# Fitting a minibinder to a Rhodococcus YqbH/XkdH family protein

The binder covers a face of the target built from β-strands, with loops and the edge of a helix around them. Aromatic and aliphatic side chains lie among charged ones there, and one strand leaves its backbone open for pairing. The target is a YqbH/XkdH family protein from Rhodococcus, possibly just one domain of it.

Target sequence: MLLRHTCAVKRAVPVGTNGRKEKQQLYASVKSLFIPMPTRAEMENQFSPGTAYDVYFPSTADIKTGDQLVWDGDIFNVRAVRSYKVPRIAHKHVLATREAF

Starting binder, 94 residues: SEEEEEELEEKDFKKLLKYTNEIINAAYENEENLPEVVLKQIKKKVKKLKTPKSKKMFLIIVINRLPMEYPEIKEVFKKDGYSDFLYEEEEEEQ

Here is the predicted structure of the unmutated complex.
Amino acid sequence: MLLRHTCAVKRAVPVGTNGRKEKQQLYASVKSLFIPMPTRAEMENQFSPGTAYDVYFPSTADIKTGDQLVWDGDIFNVRAVRSYKVPRIAHKHVLATREAF
Amino acid sequence: SEEEEEELEEKDFKKLLKYTNEIINAAYENEENLPEVVLKQIKKKVKKLKTPKSKKMFLIIVINRLPMEYPEIKEVFKKDGYSDFLYEEEEEEQ
Repeated sequence: MLLRHTCAVKRAVPVGTNGRKEKQQLYASVKSLFIPMPTRAEMENQFSPGTAYDVYFPSTADIKTGDQLVWDGDIFNVRAVRSYKVPRIAHKHVLATREAF
Repeated sequence: SEEEEEELEEKDFKKLLKYTNEIINAAYENEENLPEVVLKQIKKKVKKLKTPKSKKMFLIIVINRLPMEYPEIKEVFKKDGYSDFLYEEEEEEQ
């Protein structure tokens, strides 16, 4: 199976009626593939060294910039979402950075 | 029909493999045996995948990752037909 990893997805959503937003887990188990980003790409995107990952998802995955991904005990912030939209093999390519701490 | 779908999937896979081969050879044209080694590794991984969909998805990922490590490959992508295999940025963000 190519997408052999699983991650949780968190997103800031409104809570209550006063416009406040909190990060909540939207999905507990989303099929994915996490690969460390090549150093040159990391530098070109101005990401901190050693923190950046390419993450691949099925085209049906609801992933947006600003989401957090939880995988392998780490939290990753989604920086960009890109798509390959050819039918039957569509998928998403996500740029994410691991949070310190 | 199911037979027609399988024929199209096989044709698409062979086309992607051909482009992958061309890109690898262009990327490593000054490295004598490296294209062969890299292509063997790609074919080995493709063989472990069970479906034509997963094989094609893997090759698309490979094709899009190579320019990230080897800038000279970007000139190959400016040639005919390679742009069809590149990712598009998502337009919407709320």

The binder lays its third helix across this face and runs its C-terminal tail along the target's Val81 to Ser83. Nothing here was measured: the structures and all effects on binding are computed. Each step mutates the baseline, meaning the best design so far.

## Step 1

The binder takes alanine in place of Ile60 and glutamine in place of Glu69. Ile60 rests against the target's Tyr84 and His91, while Glu69 lies on Pro38 and makes a backbone hydrogen bond to Arg40.

The resulting complex is predicted to be looser than the starting one, and the model cannot place the binder reliably. Lost packing at position 60 is a plausible cause, but this pair cannot separate the two mutations.

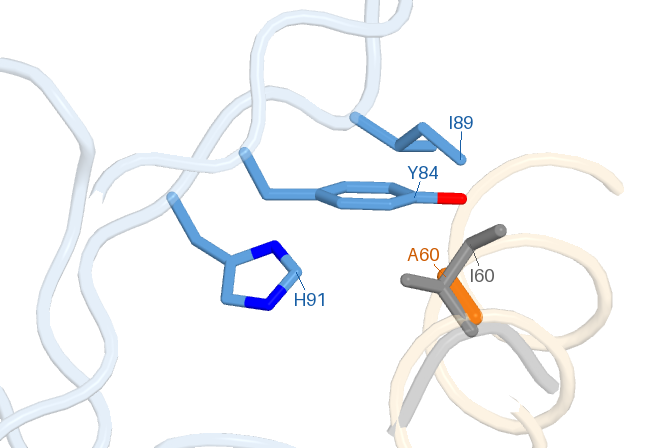
Alanine in place of Ile60, with the old side chain gray, the new one orange, and the target's Tyr84, Ile89 and His91 blue. These views use one predicted model apiece and draw its polar contacts as dashes; some don't hold up in repeat predictions, and the text doesn't count them.

## Step 2

Next comes phenylalanine in place of Leu86, a tail residue that only grazes the target's Tyr84.

By the model's reckoning, this variant is a weaker binder than the baseline. No dependable pose emerges, and so slight a contact does not explain why.

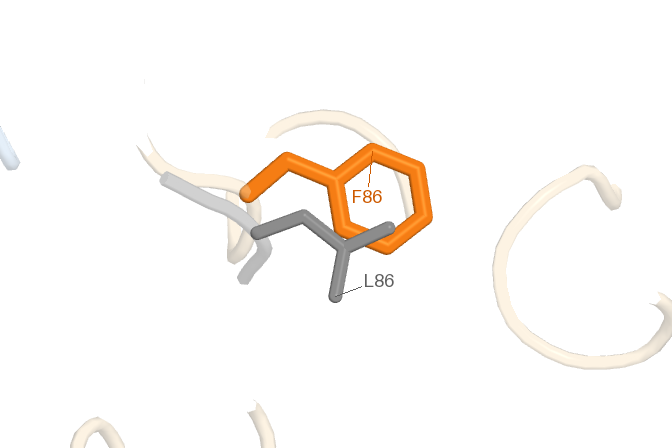
Phenylalanine in place of Leu86, with no target residue near enough to draw.

## Step 3

The binder gets isoleucine in place of Arg65. This third-helix arginine lies against the target's Ile35, hydrogen-bonds to the backbone of Pro36 and forms a salt bridge with Asp54.

Predicted affinity falls, and the placement becomes uncertain. Isoleucine offers a nonpolar surface, but probably lacks the reach and the charged, hydrogen-bonding tip this site calls for.

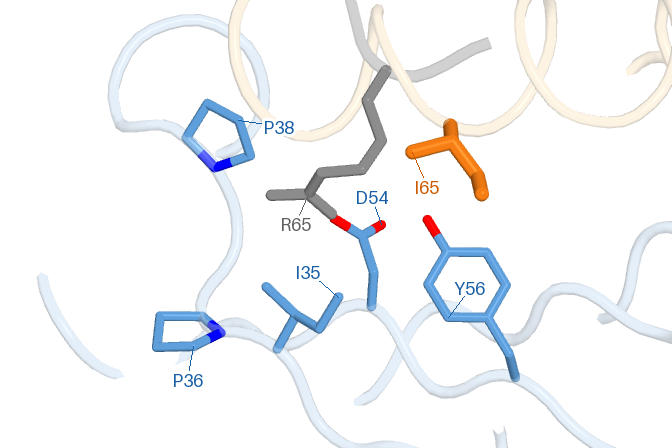
Isoleucine in place of Arg65, near the target's Ile35, Pro36, Pro38, Asp54 and Tyr56.

## Step 4

The second helix takes alanine in place of Val38, which has no lasting contact with the target.

The modelled complex is likely tighter, and this variant becomes the baseline. Ala38 makes no steady contact either. Alanine suits a helix better than β-branched valine does, so the benefit may lie in the binder's own fold.

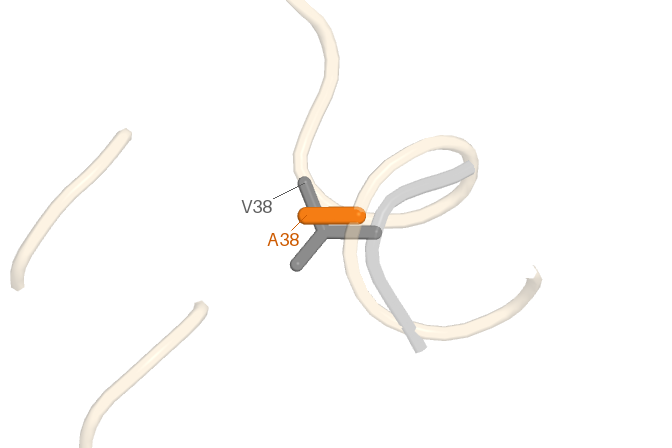
Alanine in place of Val38, with no target residue in drawing range.

## Step 5

The first helix takes alanine in place of Leu17, another residue without a steady partner on the target.

The model reckons this a weaker binder than the baseline. It adopts a different pose, in which Ala17 just brushes the target's Ile35. The leucine may help hold the binder's helices in register.

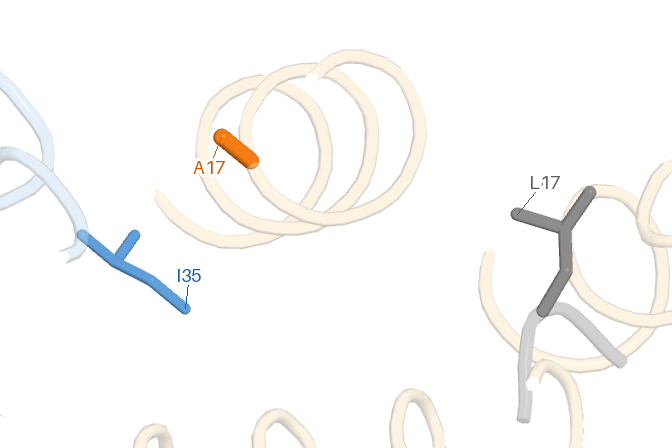
Alanine in place of Leu17, beside the target's Ile35.

## Step 6

This step puts tyrosine in place of Lys56 and aspartate in place of Glu88. The binder's Lys56 leans on the target's Ile89, and its Glu88 pairs backbone to backbone with Ser83.

Computed affinity is reduced. The new tyrosine still lies on Ile89, but Asp88 no longer holds Ser83. The binder's Asp12 replaces Glu9 in a salt bridge to the target's Arg88, and its Arg65 loses a hydrogen bond to the target's Tyr56. Aspartate is a poor strand former and may loosen the tail, though either mutation could be responsible.

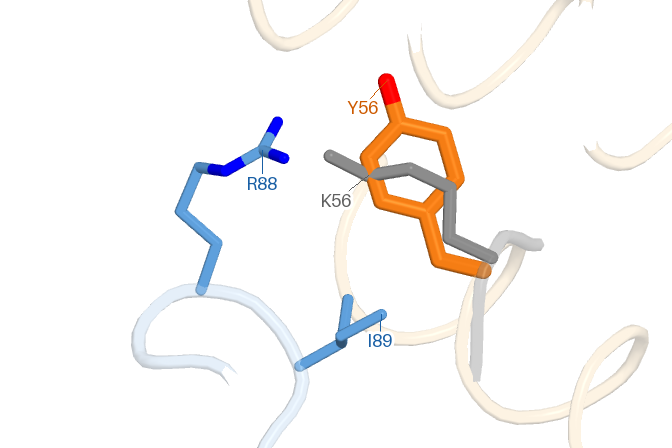
Tyrosine in place of the binder's Lys56, near the target's Arg88 and Ile89.

## Step 7

The binder receives aspartate in place of Glu9 and glutamate in place of Phe85. Glu9 forms a salt bridge with the target's Arg88, and Phe85 lightly touches Tyr84.

The complex is predicted to be far looser, with no trustworthy pose. A shorter acid may miss Arg88, or a charge may sit badly where the ring was; neither is tested alone.

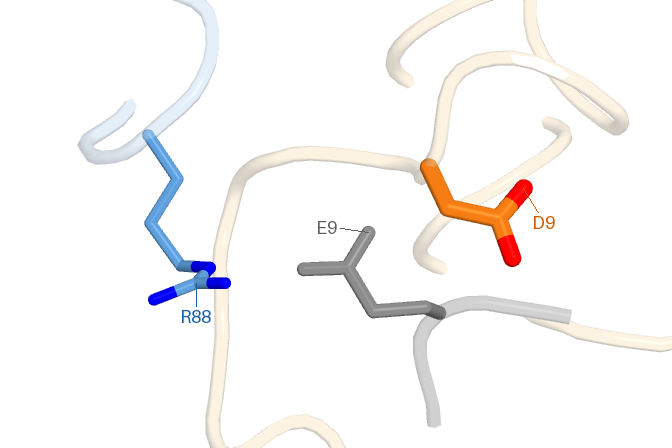
Aspartate in place of Glu9, near the target's Arg88.

## Step 8

Glutamine in place of Glu69 returns, now by itself. In the current baseline the glutamate rests on the target's Pro38.

The model rates this variant about as good a binder as the baseline, which stays. Gln69 keeps the Pro38 contact, so the charge seems dispensable. That points to alanine at 60 as the trouble in step 1, although the background now includes Ala38.

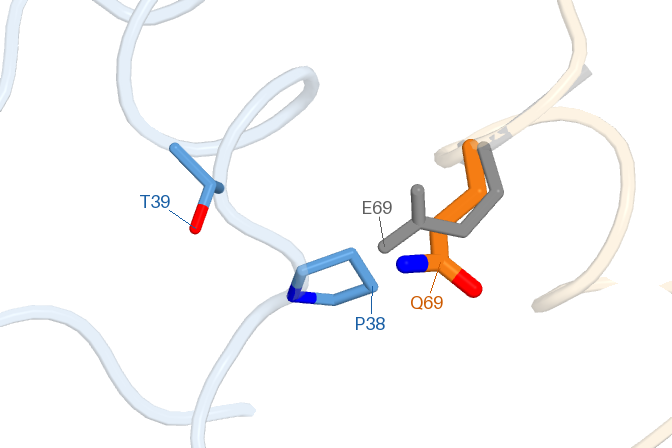
Glutamine in place of Glu69, beside the target's Pro38 and Thr39.

## Step 9

The tail takes glutamate in place of Asp84, which makes only glancing contact with the target's Tyr84.

Predicted affinity is essentially unchanged, and the mutation is not kept. Glu84 gains a backbone hydrogen bond to Tyr84, while the binder's Lys56 comes close to the target's like-charged Arg88. These effects may offset each other.

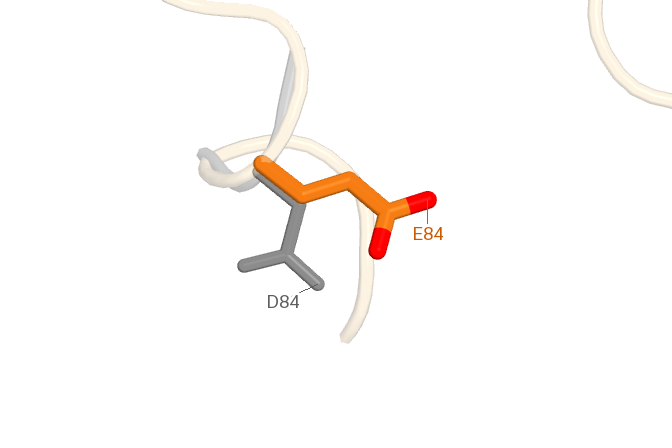
Glutamate in place of Asp84, with no target residue close enough to show.

## Step 10

Here we have glutamate in place of Lys45 and glutamine in place of Arg65. The binder's Lys45 has no steady target contact. Its Arg65 now engages the target's Ile35, Pro36, Pro38, Asp54 and Tyr56.

The computed complex is much looser, and its geometry is unreliable. Glutamine cannot form the salt bridge to Asp54, which fits step 3, but the charge reversal at 45 may also contribute.

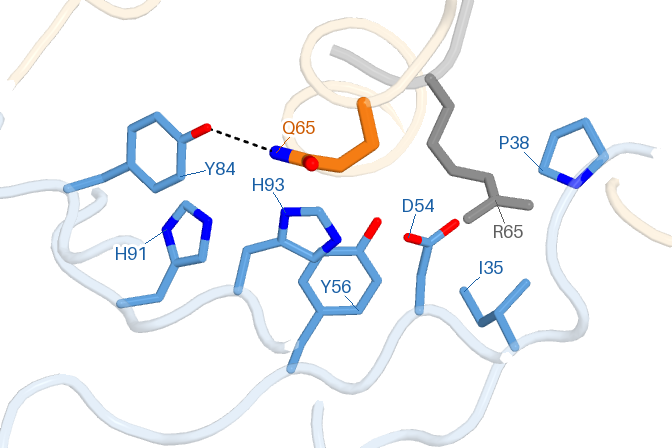
Glutamine in place of Arg65, among target residues including Ile35, Pro38, Asp54 and Tyr56.

## Step 11

The sole mutation is leucine in place of Lys45, the second-helix residue with no regular target partner.

By the model's estimate this is a far weaker binder, again without a settled pose. Direct contacts do not account for it. Both replacements at 45 remove a positive charge, which might matter in this very acidic binder, so step 10 cannot be blamed on position 65 alone.

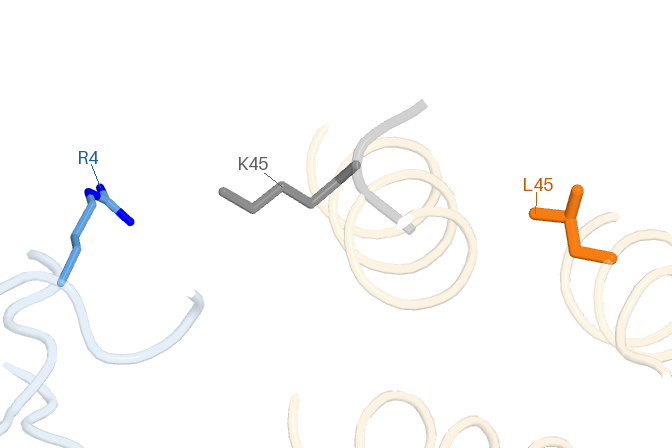
Leucine in place of Lys45, near the target's Arg4.

## Step 12

The binder takes alanine in place of Ser54 and phenylalanine in place of Tyr70. Ser54 skims the target's Leu2, and Tyr70 makes no persistent contact.

Predicted affinity improves, and both mutations join the baseline. Neither new residue steadily touches the target, but the pose shifts. The binder's Glu7 and Leu8 engage the target's Met1 and Leu2, while Glu9 and Lys53 let go of Arg88 and Leu49 leaves Leu2. Each mutation removes a hydroxyl, perhaps improving the binder's internal packing, but the credit cannot be divided.

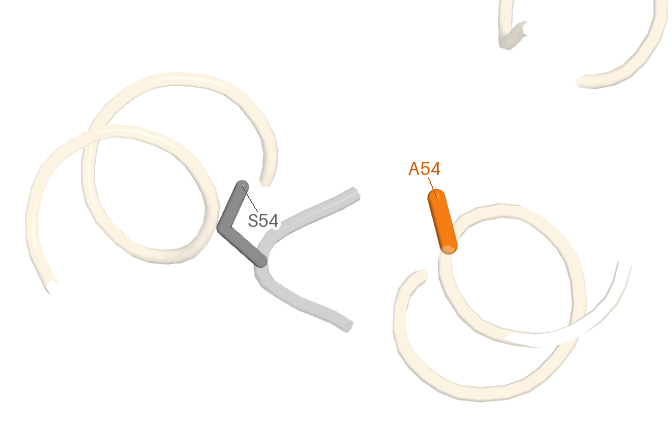
Alanine in place of Ser54, with no target residue near enough to appear.

## Step 13

The tail gets tyrosine in place of Phe85, whose contact with the target's Tyr84 is marginal.

The complex is expected to be tighter, making this the new baseline. Tyr85 still only grazes Tyr84, yet the pose shifts again: the binder's Glu9, Leu49 and Lys53 recover their partners, and Glu7 and Leu8 release theirs. Keeping the ring while adding a hydroxyl may reseat the tail, though the local contact does not explain the gain.

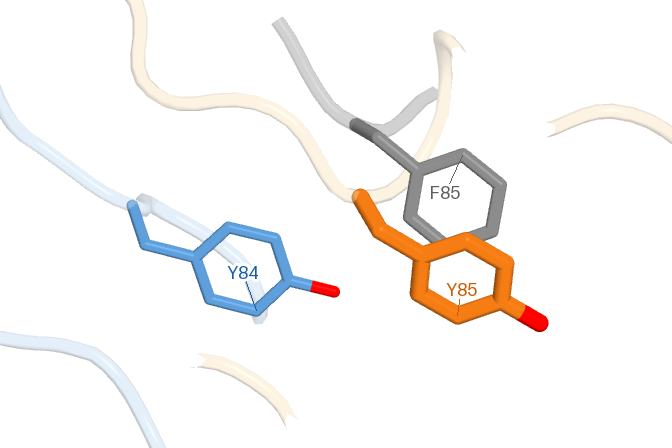
Tyrosine in place of Phe85, beside the target's Tyr84.

## Step 14

Farther along the tail comes tyrosine in place of Glu91, which has no stable contact with the target.

The model judges the variant about as strong a binder as the baseline, so it is not adopted. Tyr91 finds no partner either, suggesting that this position faces solvent.

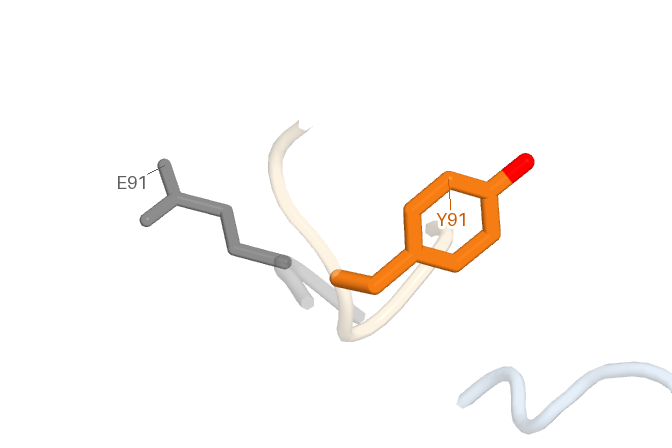
Tyrosine in place of Glu91, with no target residue within drawing distance.

## Step 15

This step puts glycine in place of Glu89, which forms a salt bridge with the target's Arg82.

Predicted affinity drops sharply. Gly89 scarcely reaches Val81 and Arg82, and the binder's Glu90 stops packing against Val81. New contacts, including a backbone bond from the binder's Glu93 to the target's Arg79, do not compensate. Glycine probably costs both the charge pair and the stiffness of the paired tail.

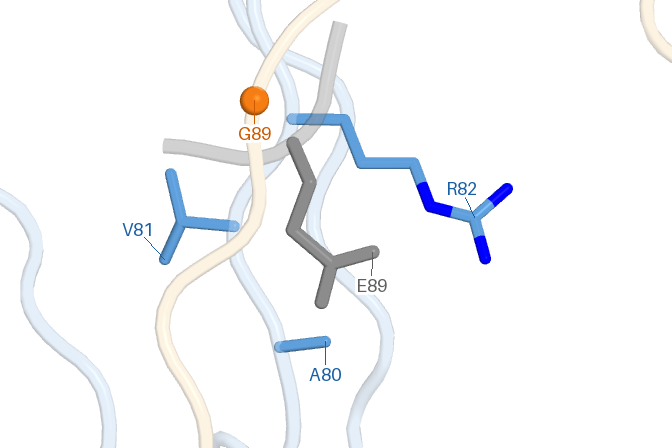
Glycine in place of Glu89, beside the target's Ala80, Val81 and Arg82.

## Step 16

The first helix takes proline in place of Phe13, which has no sustained contact with the target.

The complex is predicted to be much looser, and no convincing pose is found. Proline lacks the backbone NH a helix needs, and losing the ring may also hollow out the binder's core.

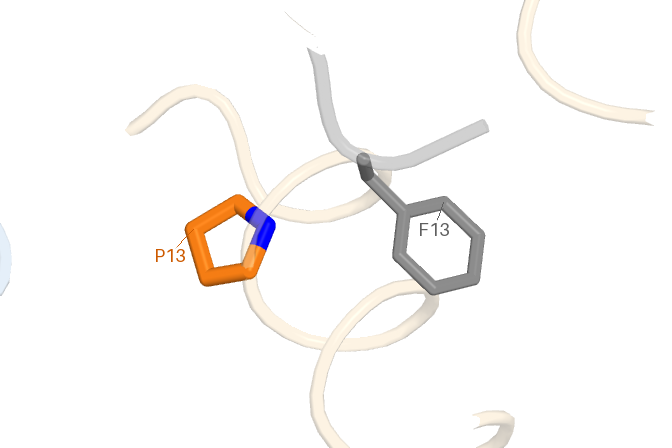
Proline in place of Phe13, with no target residue close enough to draw.

## What this target wants from a binder

The best design is the one from step 13, carrying Ala38, Ala54, Phe70 and Tyr85. It is predicted to bind far better than the start, with a confidently modelled interface.

Final binder: SEEEEEELEEKDFKKLLKYTNEIINAAYENEENLPEVALKQIKKKVKKLKTPKAKKMFLIIVINRLPMEFPEIKEVFKKDGYSDYLYEEEEEEQ

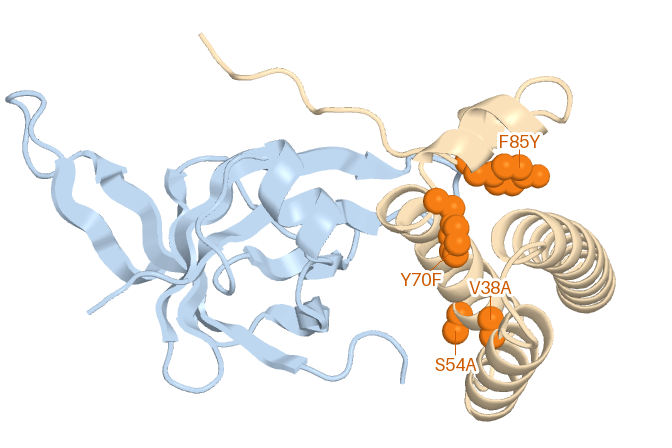
The final complex, with the target pale blue, the binder pale orange and the side chains that differ from the start as orange spheres.

The predictions favor a helix presenting sizeable nonpolar side chains. The binder's Met57, Phe58, Ile60 and Ile61 cover the target's Leu2, Tyr56, Tyr84, Ile89 and His91, and its Met68 lies on Pro38 and Ala41. Of these, only Ile60 was probed, and it appears to need its bulk. Position 65 favors arginine, which reaches the target's Asp54, Tyr56 and Pro36 backbone, whereas 69 accepts glutamate or glutamine.

The tail is best kept strand-like, with Glu88 and Glu90 pairing with the target's Ser83 and Val81, and Glu89 meeting Arg82. The binder's Tyr87, never mutated, nestles among the target's Tyr56, Tyr84, His91 and His93. Glu5 and Glu9 supply acids for the target's Arg88, although step 12 improves without the Glu9 bridge.

The model disfavors glycine at 89, proline at 13, phenylalanine at 86, alanine at 17, and the replacements tried for Arg65 and Lys45. None of the retained mutations makes a substantial target contact, so the predicted gains probably come from how the binder folds and presents its interface.